User: The target is a thioredoxin-like protein from Bilateria.

Target sequence: MSYMLPHLHNGWQVDQAILSEEDRAIVIRFGHDWDPTCMKMDEVLYSIAEKVKNFAVIYLVDITEVPDFNKMYELYDPCTVMFFFRNKHIMIDLGTGNNNKINWTMEDKQEMIDIVETVYRGARKGRGLVVSPKDYSTKYRY

Starting antibody Fv: VH: QITLKESGPTLVKPTQTLTLTCTVSGFSLTEDFVNWIRQPPGKALEWLGVIKRKGTPKYNAAFMSRLTITKDNSKNQVVLTMNNMDPVDTATYYCARDDSSDNFLIFAYWGQGTLVTVSS VL: DIQMTQSPSSLSASVGDRVTITCKASQDIKDDLAWYQQKPGKAPKLLIYDASNRATGVPDRFSGSGYGTDFTFTISSLQPEDIATYFCQQTYIYPATFGQGTKLEIK

Predicted starting complex, target first:
Amino acid sequence: MSYMLPHLHNGWQVDQAILSEEDRAIVIRFGHDWDPTCMKMDEVLYSIAEKVKNFAVIYLVDITEVPDFNKMYELYDPCTVMFFFRNKHIMIDLGTGNNNKINWTMEDKQEMIDIVETVYRGARKGRGLVVSPKDYSTKYRY
Amino acid sequence: QITLKESGPTLVKPTQTLTLTCTVSGFSLTEDFVNWIRQPPGKALEWLGVIKRKGTPKYNAAFMSRLTITKDNSKNQVVLTMNNMDPVDTATYYCARDDSSDNFLIFAYWGQGTLVTVSS
Amino acid sequence: DIQMTQSPSSLSASVGDRVTITCKASQDIKDDLAWYQQKPGKAPKLLIYDASNRATGVPDRFSGSGYGTDFTFTISSLQPEDIATYFCQQTYIYPATFGQGTKLEIK
Repeated sequence: MSYMLPHLHNGWQVDQAILSEEDRAIVIRFGHDWDPTCMKMDEVLYSIAEKVKNFAVIYLVDITEVPDFNKMYELYDPCTVMFFFRNKHIMIDLGTGNNNKINWTMEDKQEMIDIVETVYRGARKGRGLVVSPKDYSTKYRY
Repeated sequence: QITLKESGPTLVKPTQTLTLTCTVSGFSLTEDFVNWIRQPPGKALEWLGVIKRKGTPKYNAAFMSRLTITKDNSKNQVVLTMNNMDPVDTATYYCARDDSSDNFLIFAYWGQGTLVTVSS
Repeated sequence: DIQMTQSPSSLSASVGDRVTITCKASQDIKDDLAWYQQKPGKAPKLLIYDASNRATGVPDRFSGSGYGTDFTFTISSLQPEDIATYFCQQTYIYPATFGQGTKLEIK
């Protein structure tokens, strides 16, 4: 489903996408369309895109094509999902110890919707860190 | 110091067009949203709409067919226009701003309000 | 649109009393709820946001709680200057919607 989601092809497009939304969260998946972990994540992201469109926009970025952010965001995992709102990186406490990103495959569609909504609701209140509605500490650590 | 002030008070005849101006001070219309909210006598507040910092409006669907909100950033003015006024539109009209760190529907700053009376 | 239902519609209490007002949303709004005080002829004043946070300069006697659909506003010890109408408002989605208000009077 990766080919069904919009792609950003350079650092400028990523910057413009993050700047462009006045009222919606920006969800970016960093990785590769061919990576099995990204393929599973992208299926979830594609399946929810219409349901979250009123408060989020989802983009895919290939980290070889767009290396500009790799060092800054430590994009060394096969699949990384990050959240932005009004040109700010929004952190989320998932219980895993890494508040900056989701670096595993989130397979449950409703859980991803709930996370995206939580990011949106907190970010529009001026929060740079939100708390996930579900604790992932017993399942995904790192 | 953040202030908002509505023009008026205004007497309008049925079917006429209402125009209200909200003049703001202490913040920039390029950075913050301004909302219009009204209160009919003895009734609950009704949110009419918002003009966002980039100039895009969002309207309450109940009013959107006859409501226009615009702004002039350089004059610090937000303008409400409401067509085809009816006596049921008699209310105190407020302009209000969201909290400074959060632009979503938490109205920390209000104008004093202006009475709009619609009668023959 | 999300309907906000307040109770009671009016309330009479003595100075020093604990006053409780409730607000119910027609759907889950998480903690996205604000409370306002409005005195006659004046604009509303924000008291509580995010269900439980006091706005700047609001006395400790004002508090709020709740999550989901059921919310409570409390004045722990009523003062003479607290005579006003109190409104809840959901801050969850457009359009903003408000409760009908609770008129508070001192006996």

Advisor: All structures and binding effects here are computed estimates that only experiments could confirm.

User: Numbering each chain sequentially, what do heavy S101T and light D31N do as a first step?

Advisor: Predicted binding is about the same, so the starting design remains the baseline. Heavy S101 only grazes target K125 and G126, whereas T101 forms a backbone-to-backbone hydrogen bond with G126. Light N31, being neutral, replaces the salt bridges to target R121 and K125 with a hydrogen bond to R121. The gain and loss may offset each other.

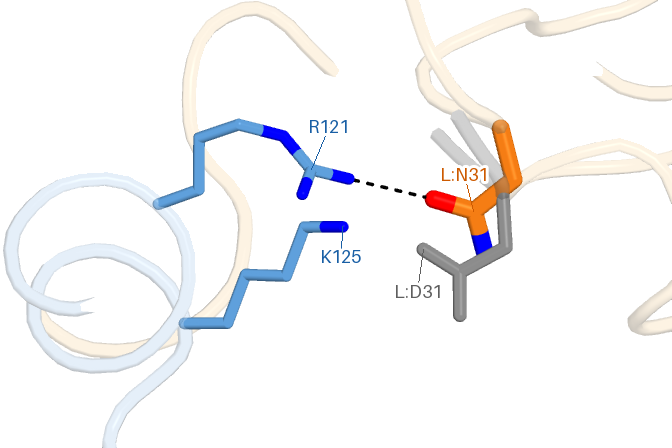
Light D31N beside target R121 and K125, with the old side chain gray, the new one orange and target residues blue. Here and below, any dashes link polar atoms that lie close in one sampled model; some don't hold up in repeat predictions, and the text doesn't count them.

User: What about heavy R53N?

Advisor: It is predicted to be tolerated, and the baseline stays. Heavy R53 hydrogen-bonds through its backbone to target E22 and lies against E22 and R86, while N53 hardly reaches E22. Removing a positive charge near R86 may compensate for the lost contacts.

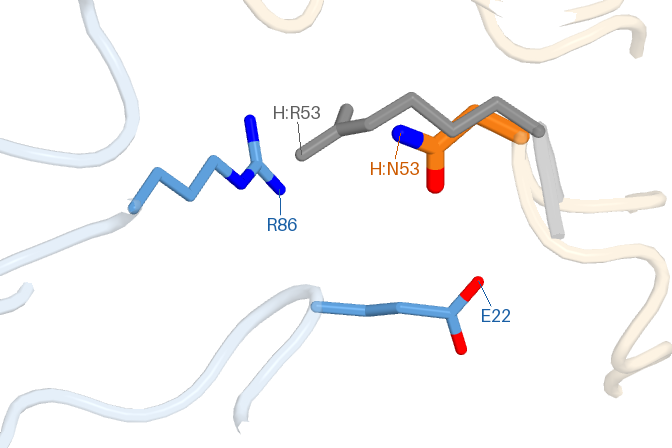
Heavy R53N with target E22 and R86.

User: How does heavy D99L fare?

Advisor: This mutation is predicted to boost binding and joins the baseline. Neither residue at this CDR-H3 position has a steady target contact. Elsewhere, heavy K58 gains a salt bridge to target D23, and the backbones of heavy S101 and D102 gain hydrogen bonds to target R86 and G126, respectively. Light D31 loses its bridge to target K125. The benefit looks indirect, perhaps through a change in loop shape.

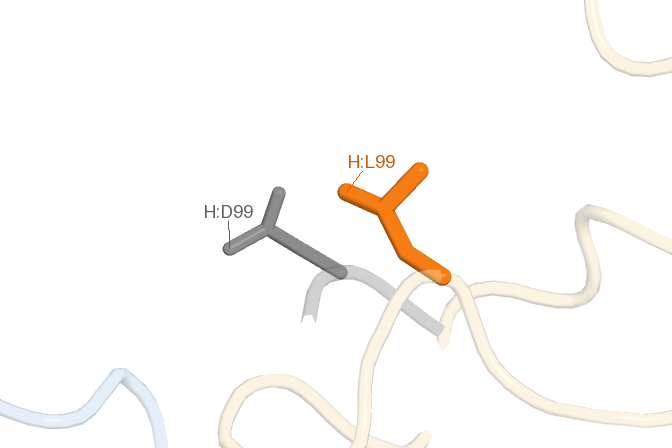
Heavy D99L, with no target residue close enough to draw.

User: What happens with heavy D102R?

Advisor: Predicted binding is weaker, so D102 is kept. The aspartate rests against target G126 and shares a backbone hydrogen bond with it, while arginine only skims target R86, R124, K125 and G126. Heavy K58 and F104 also lose their contacts with target D23. A positive side chain probably suits this basic patch poorly.

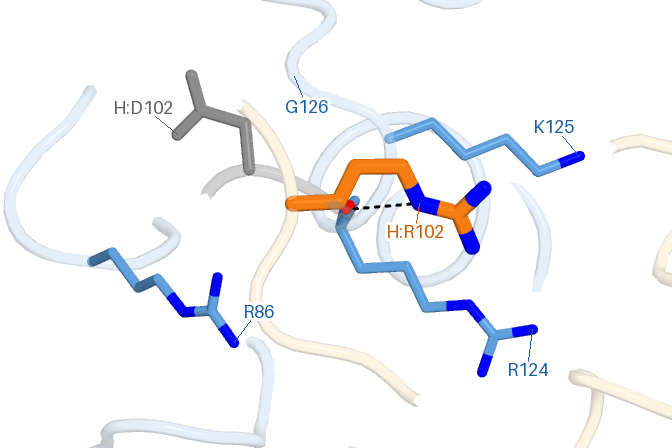
Heavy D102R among target R86, R124, K125 and G126.

User: And heavy N103D together with heavy F104Y?

Advisor: The pair leaves predicted binding essentially unchanged and is not adopted. Heavy D103 turns a contact with target K125 into a salt bridge. Heavy Y104 adds hydrogen bonds to target D23, Y120 and R124 but gives up the phenylalanine's contacts with F85 and R86. Light D32 also loses its bridge to target R124, so the new bonds may merely replace what is lost.

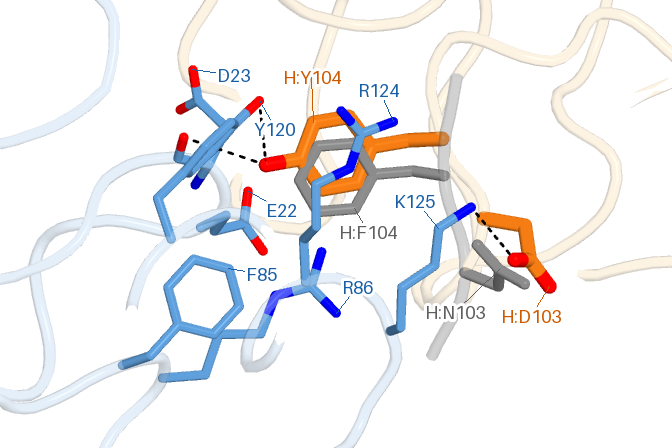
Heavy N103D and F104Y near target residues including D23, Y120, R124 and K125.

User: What comes of heavy D102Q with light I93L?

Advisor: Together they are predicted to be tolerated, without displacing the baseline. Heavy Q102 stays against target G126 but loses the backbone hydrogen bond. Light L93 keeps the contact with target F55 and trades N54 for Y120, a modest rearrangement for a similar hydrophobic side chain.

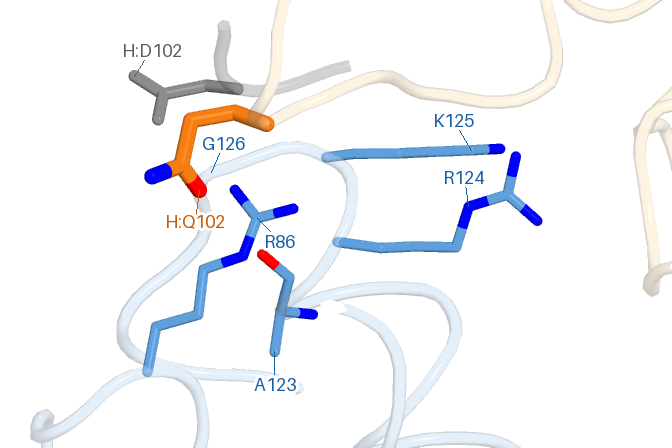
Heavy D102Q with target R86 and A123 through G126.

User: Suppose the step combines heavy D32Y, heavy D98P and light N53L.

Advisor: Predicted binding is stronger, and all three enter the baseline. None of these positions has a steady target contact before or after. Light D31 regains its bridge to target K125, while heavy D102 loses its hydrogen bond to target G126 and heavy F104 leaves target F85. These contacts do not clearly explain the gain. Proline might stiffen CDR-H3, but no single mutation can be credited.

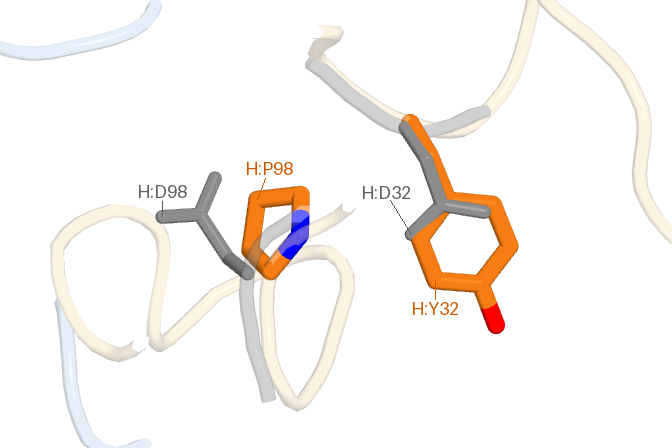
Heavy D32Y and D98P, with no target residue near enough to show.

User: How about heavy N103Y and light Y94F?

Advisor: This step is predicted to be advantageous and becomes the baseline. Like the asparagine, heavy Y103 touches target K125 and shares a backbone hydrogen bond with target R124. Light F94 stays against target D23 without the hydroxyl, and neighboring light I93 gains contact with target Y120. A snugger fit is plausible, though the two mutations' contributions cannot be separated.

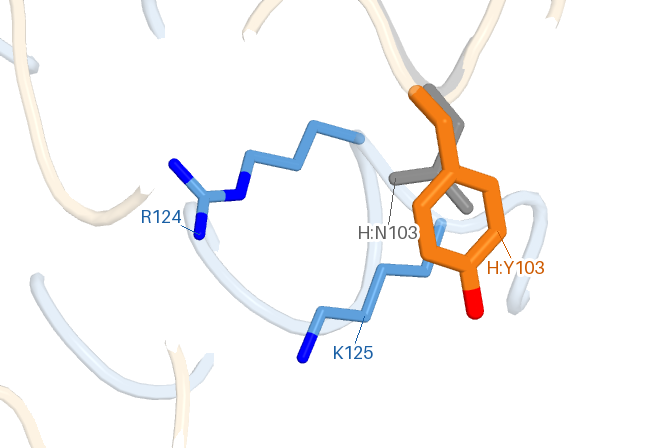
Heavy N103Y beside target R124 and K125.

User: What does heavy D102H do?

Advisor: Predicted binding holds level, and the baseline keeps D102. In this baseline, the aspartate forms a salt bridge with target R86 and touches K125 and G126. Histidine loses that bridge but adds contact with target R124 and a hydrogen bond to the backbone of target A123, apparently an even trade.

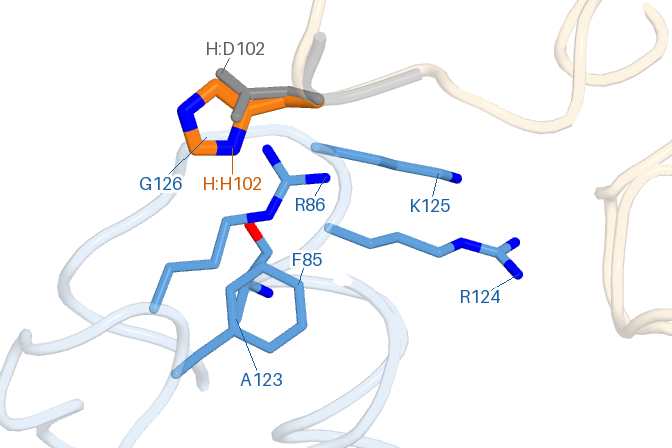
Heavy D102H with target F85, R86 and A123 through G126.

User: What about heavy F33N, heavy D102Y and light Y92D at once?

Advisor: The combination is predicted to diminish binding sharply and is dropped. Heavy F33 lies against target E22 and D23, whereas N33 only brushes E22. Heavy Y102 loses the bridge to target R86. Light D92 gains bridges to target R121 and R124 but loses the tyrosine's hydrogen bond to E117. The pose shifts, and heavy R53 loses its bonds to target E22. New charge pairs seem unable to replace the aromatic contacts, though any of the mutations could contribute.

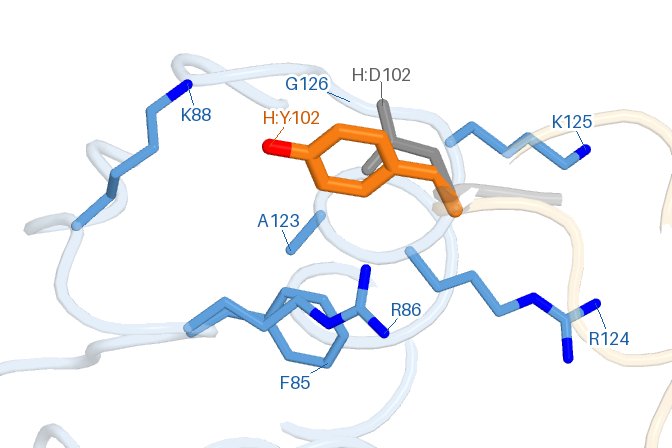
Heavy D102Y near target residues including R86, K125 and G126.

User: And heavy K58H with light K30Q?

Advisor: Predicted binding is much weaker, so both lysines stay. Heavy H58 loses the salt bridge to target D23, and light Q30 loses the one to target E117 while still touching R121. The backbone bond between heavy Y103 and target R124 also disappears. These target acids probably favor long, positive partners, although neither mutation is tested alone.

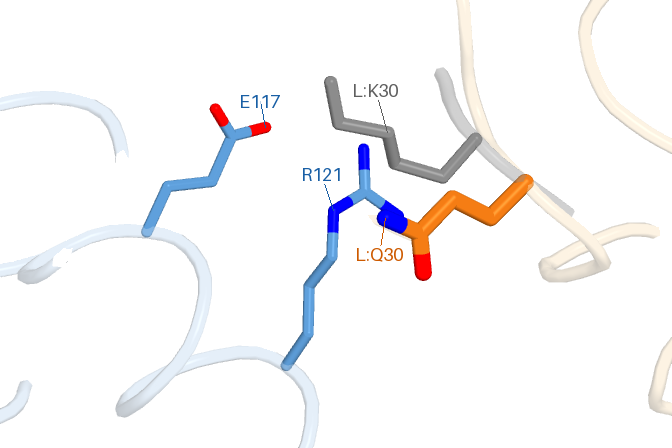
Light K30Q with target E117 and R121.

User: What follows from heavy F104V, light D31N and light D32W?

Advisor: They are predicted to be severely damaging, and the baseline stands. Heavy F104 normally rests against target D23 and R124, and the two light aspartates together pair with target R121, R124 and K125. The variant cannot be placed reliably on the target, so its contacts are unknown. Lost charge pairing is one plausible cause.

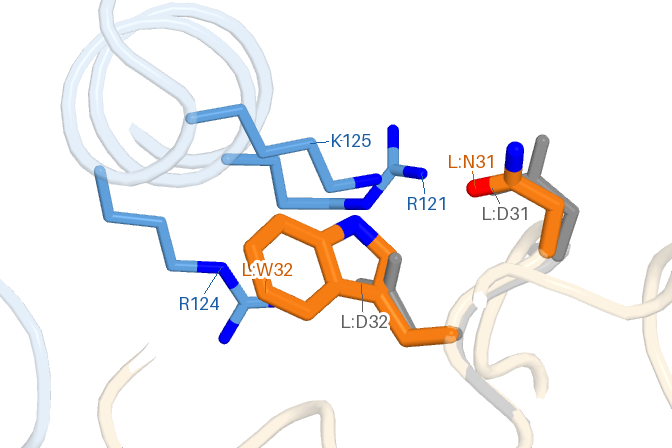
Light D31N and D32W laid onto the baseline pose, with target R121, R124 and K125.

User: How does heavy S100D compare?

Advisor: It is predicted to be neutral and is not carried forward. Neither serine nor aspartate engages the target steadily here, so the added charge appears to find no partner.

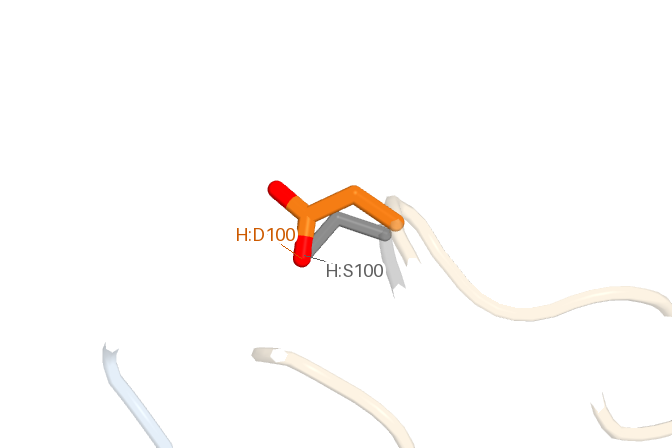
Heavy S100D, with no target residue within drawing range.

User: What does light D32N do alone?

Advisor: It is predicted to diminish binding greatly, so light D32 stays. The aspartate forms salt bridges with target R121, R124 and K125, while asparagine offers only a hydrogen bond to R124. Because the two side chains are almost the same size, this points to the negative charge as the important feature.

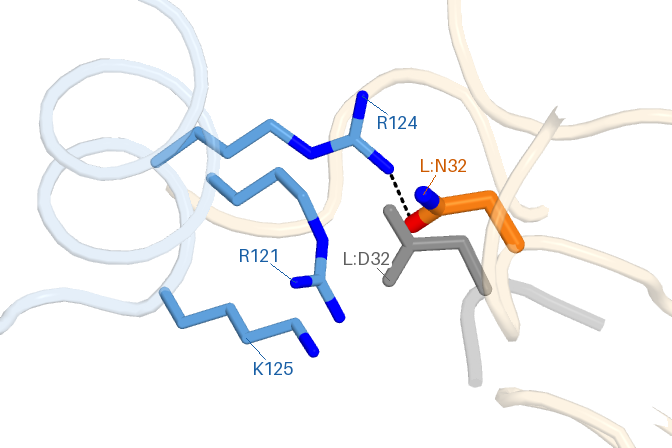
Light D32N with target R121, R124 and K125.

User: And heavy F33R?

Advisor: Predicted binding is far weaker, and the baseline retains F33. Arginine replaces the ring's contacts with salt bridges to target E22 and D23, but also brings positive charge near target R86. Meanwhile, heavy K58 loses its bridge to D23, and heavy K54 no longer rests against E22. Arginine may be competing with basic neighbors that already serve these acids.

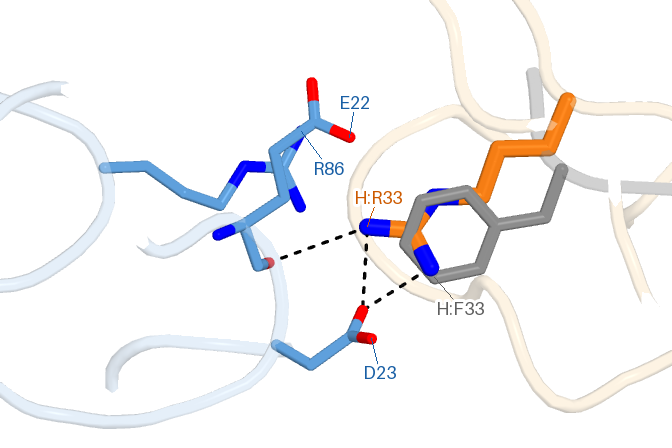
Heavy F33R beside target E22, D23 and R86.

User: What happens with heavy Y103W, heavy F104E and light D31Y?

Advisor: This step is predicted to be highly damaging and is set aside. In the baseline, heavy Y103 touches target K125, heavy F104 touches target D23 and R124, and light D31 pairs with target R121 and K125. No dependable pose emerges for the variant. Glutamate near target D23 could be repelled, and tyrosine removes a charge partner from the basic patch, but both explanations are conjecture.

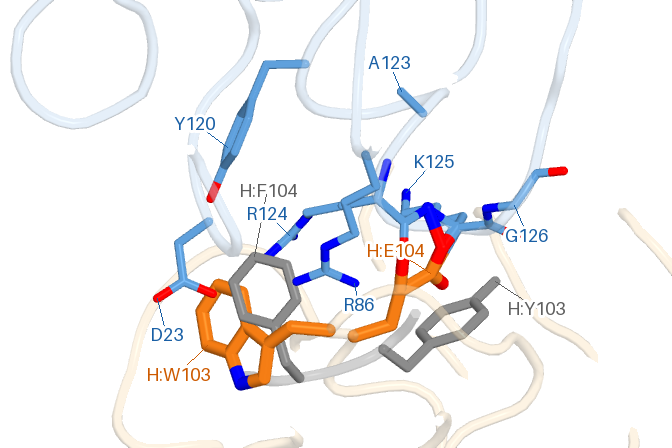
Heavy Y103W and F104E with target residues including D23, R124 and K125.

User: Which design is best overall?

Advisor: The baseline carrying heavy D32Y, D98P, D99L and N103Y with light N53L and Y94F. Its predicted binding is far stronger than the starting design's, and its interface is modelled with confidence.

Final sequence: VH: QITLKESGPTLVKPTQTLTLTCTVSGFSLTEYFVNWIRQPPGKALEWLGVIKRKGTPKYNAAFMSRLTITKDNSKNQVVLTMNNMDPVDTATYYCARPLSSDYFLIFAYWGQGTLVTVSS VL: DIQMTQSPSSLSASVGDRVTITCKASQDIKDDLAWYQQKPGKAPKLLIYDASLRATGVPDRFSGSGYGTDFTFTISSLQPEDIATYFCQQTYIFPATFGQGTKLEIK

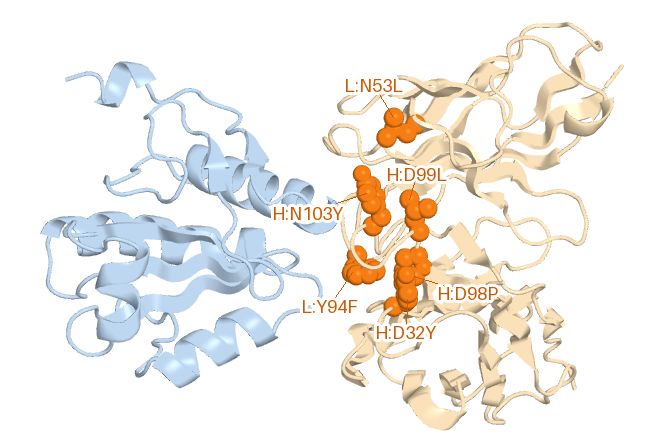
The whole final complex, with the target pale blue, the binder pale orange and side chains that differ from the start as orange spheres.

User: So what does this target want from a binder?

Advisor: The predictions favor matching two oppositely charged patches. The target's helical R121, R124 and K125 call for acids, most clearly at light D32, supported by light D31 and D50. The target's loop residues E22 and D23 suit basic heavy K52 and K58, while heavy R53 can give way to asparagine. Light K30 supplies a positive partner for target E117.

Around these charges, the predictions favor aromatics at heavy 33, 103 and 104 and light 92 and 94, plus a hydrophobic side chain at light 93, though most of that evidence comes from combined mutations. Positions without direct contact matter too, with leucine favored over aspartate at heavy 99.

They argue against neutralizing light D32, replacing heavy K58 and light K30 together, or putting arginine at heavy 33 or 102, near target R86. A new salt bridge is not enough to improve predicted binding here when it costs the contacts around it.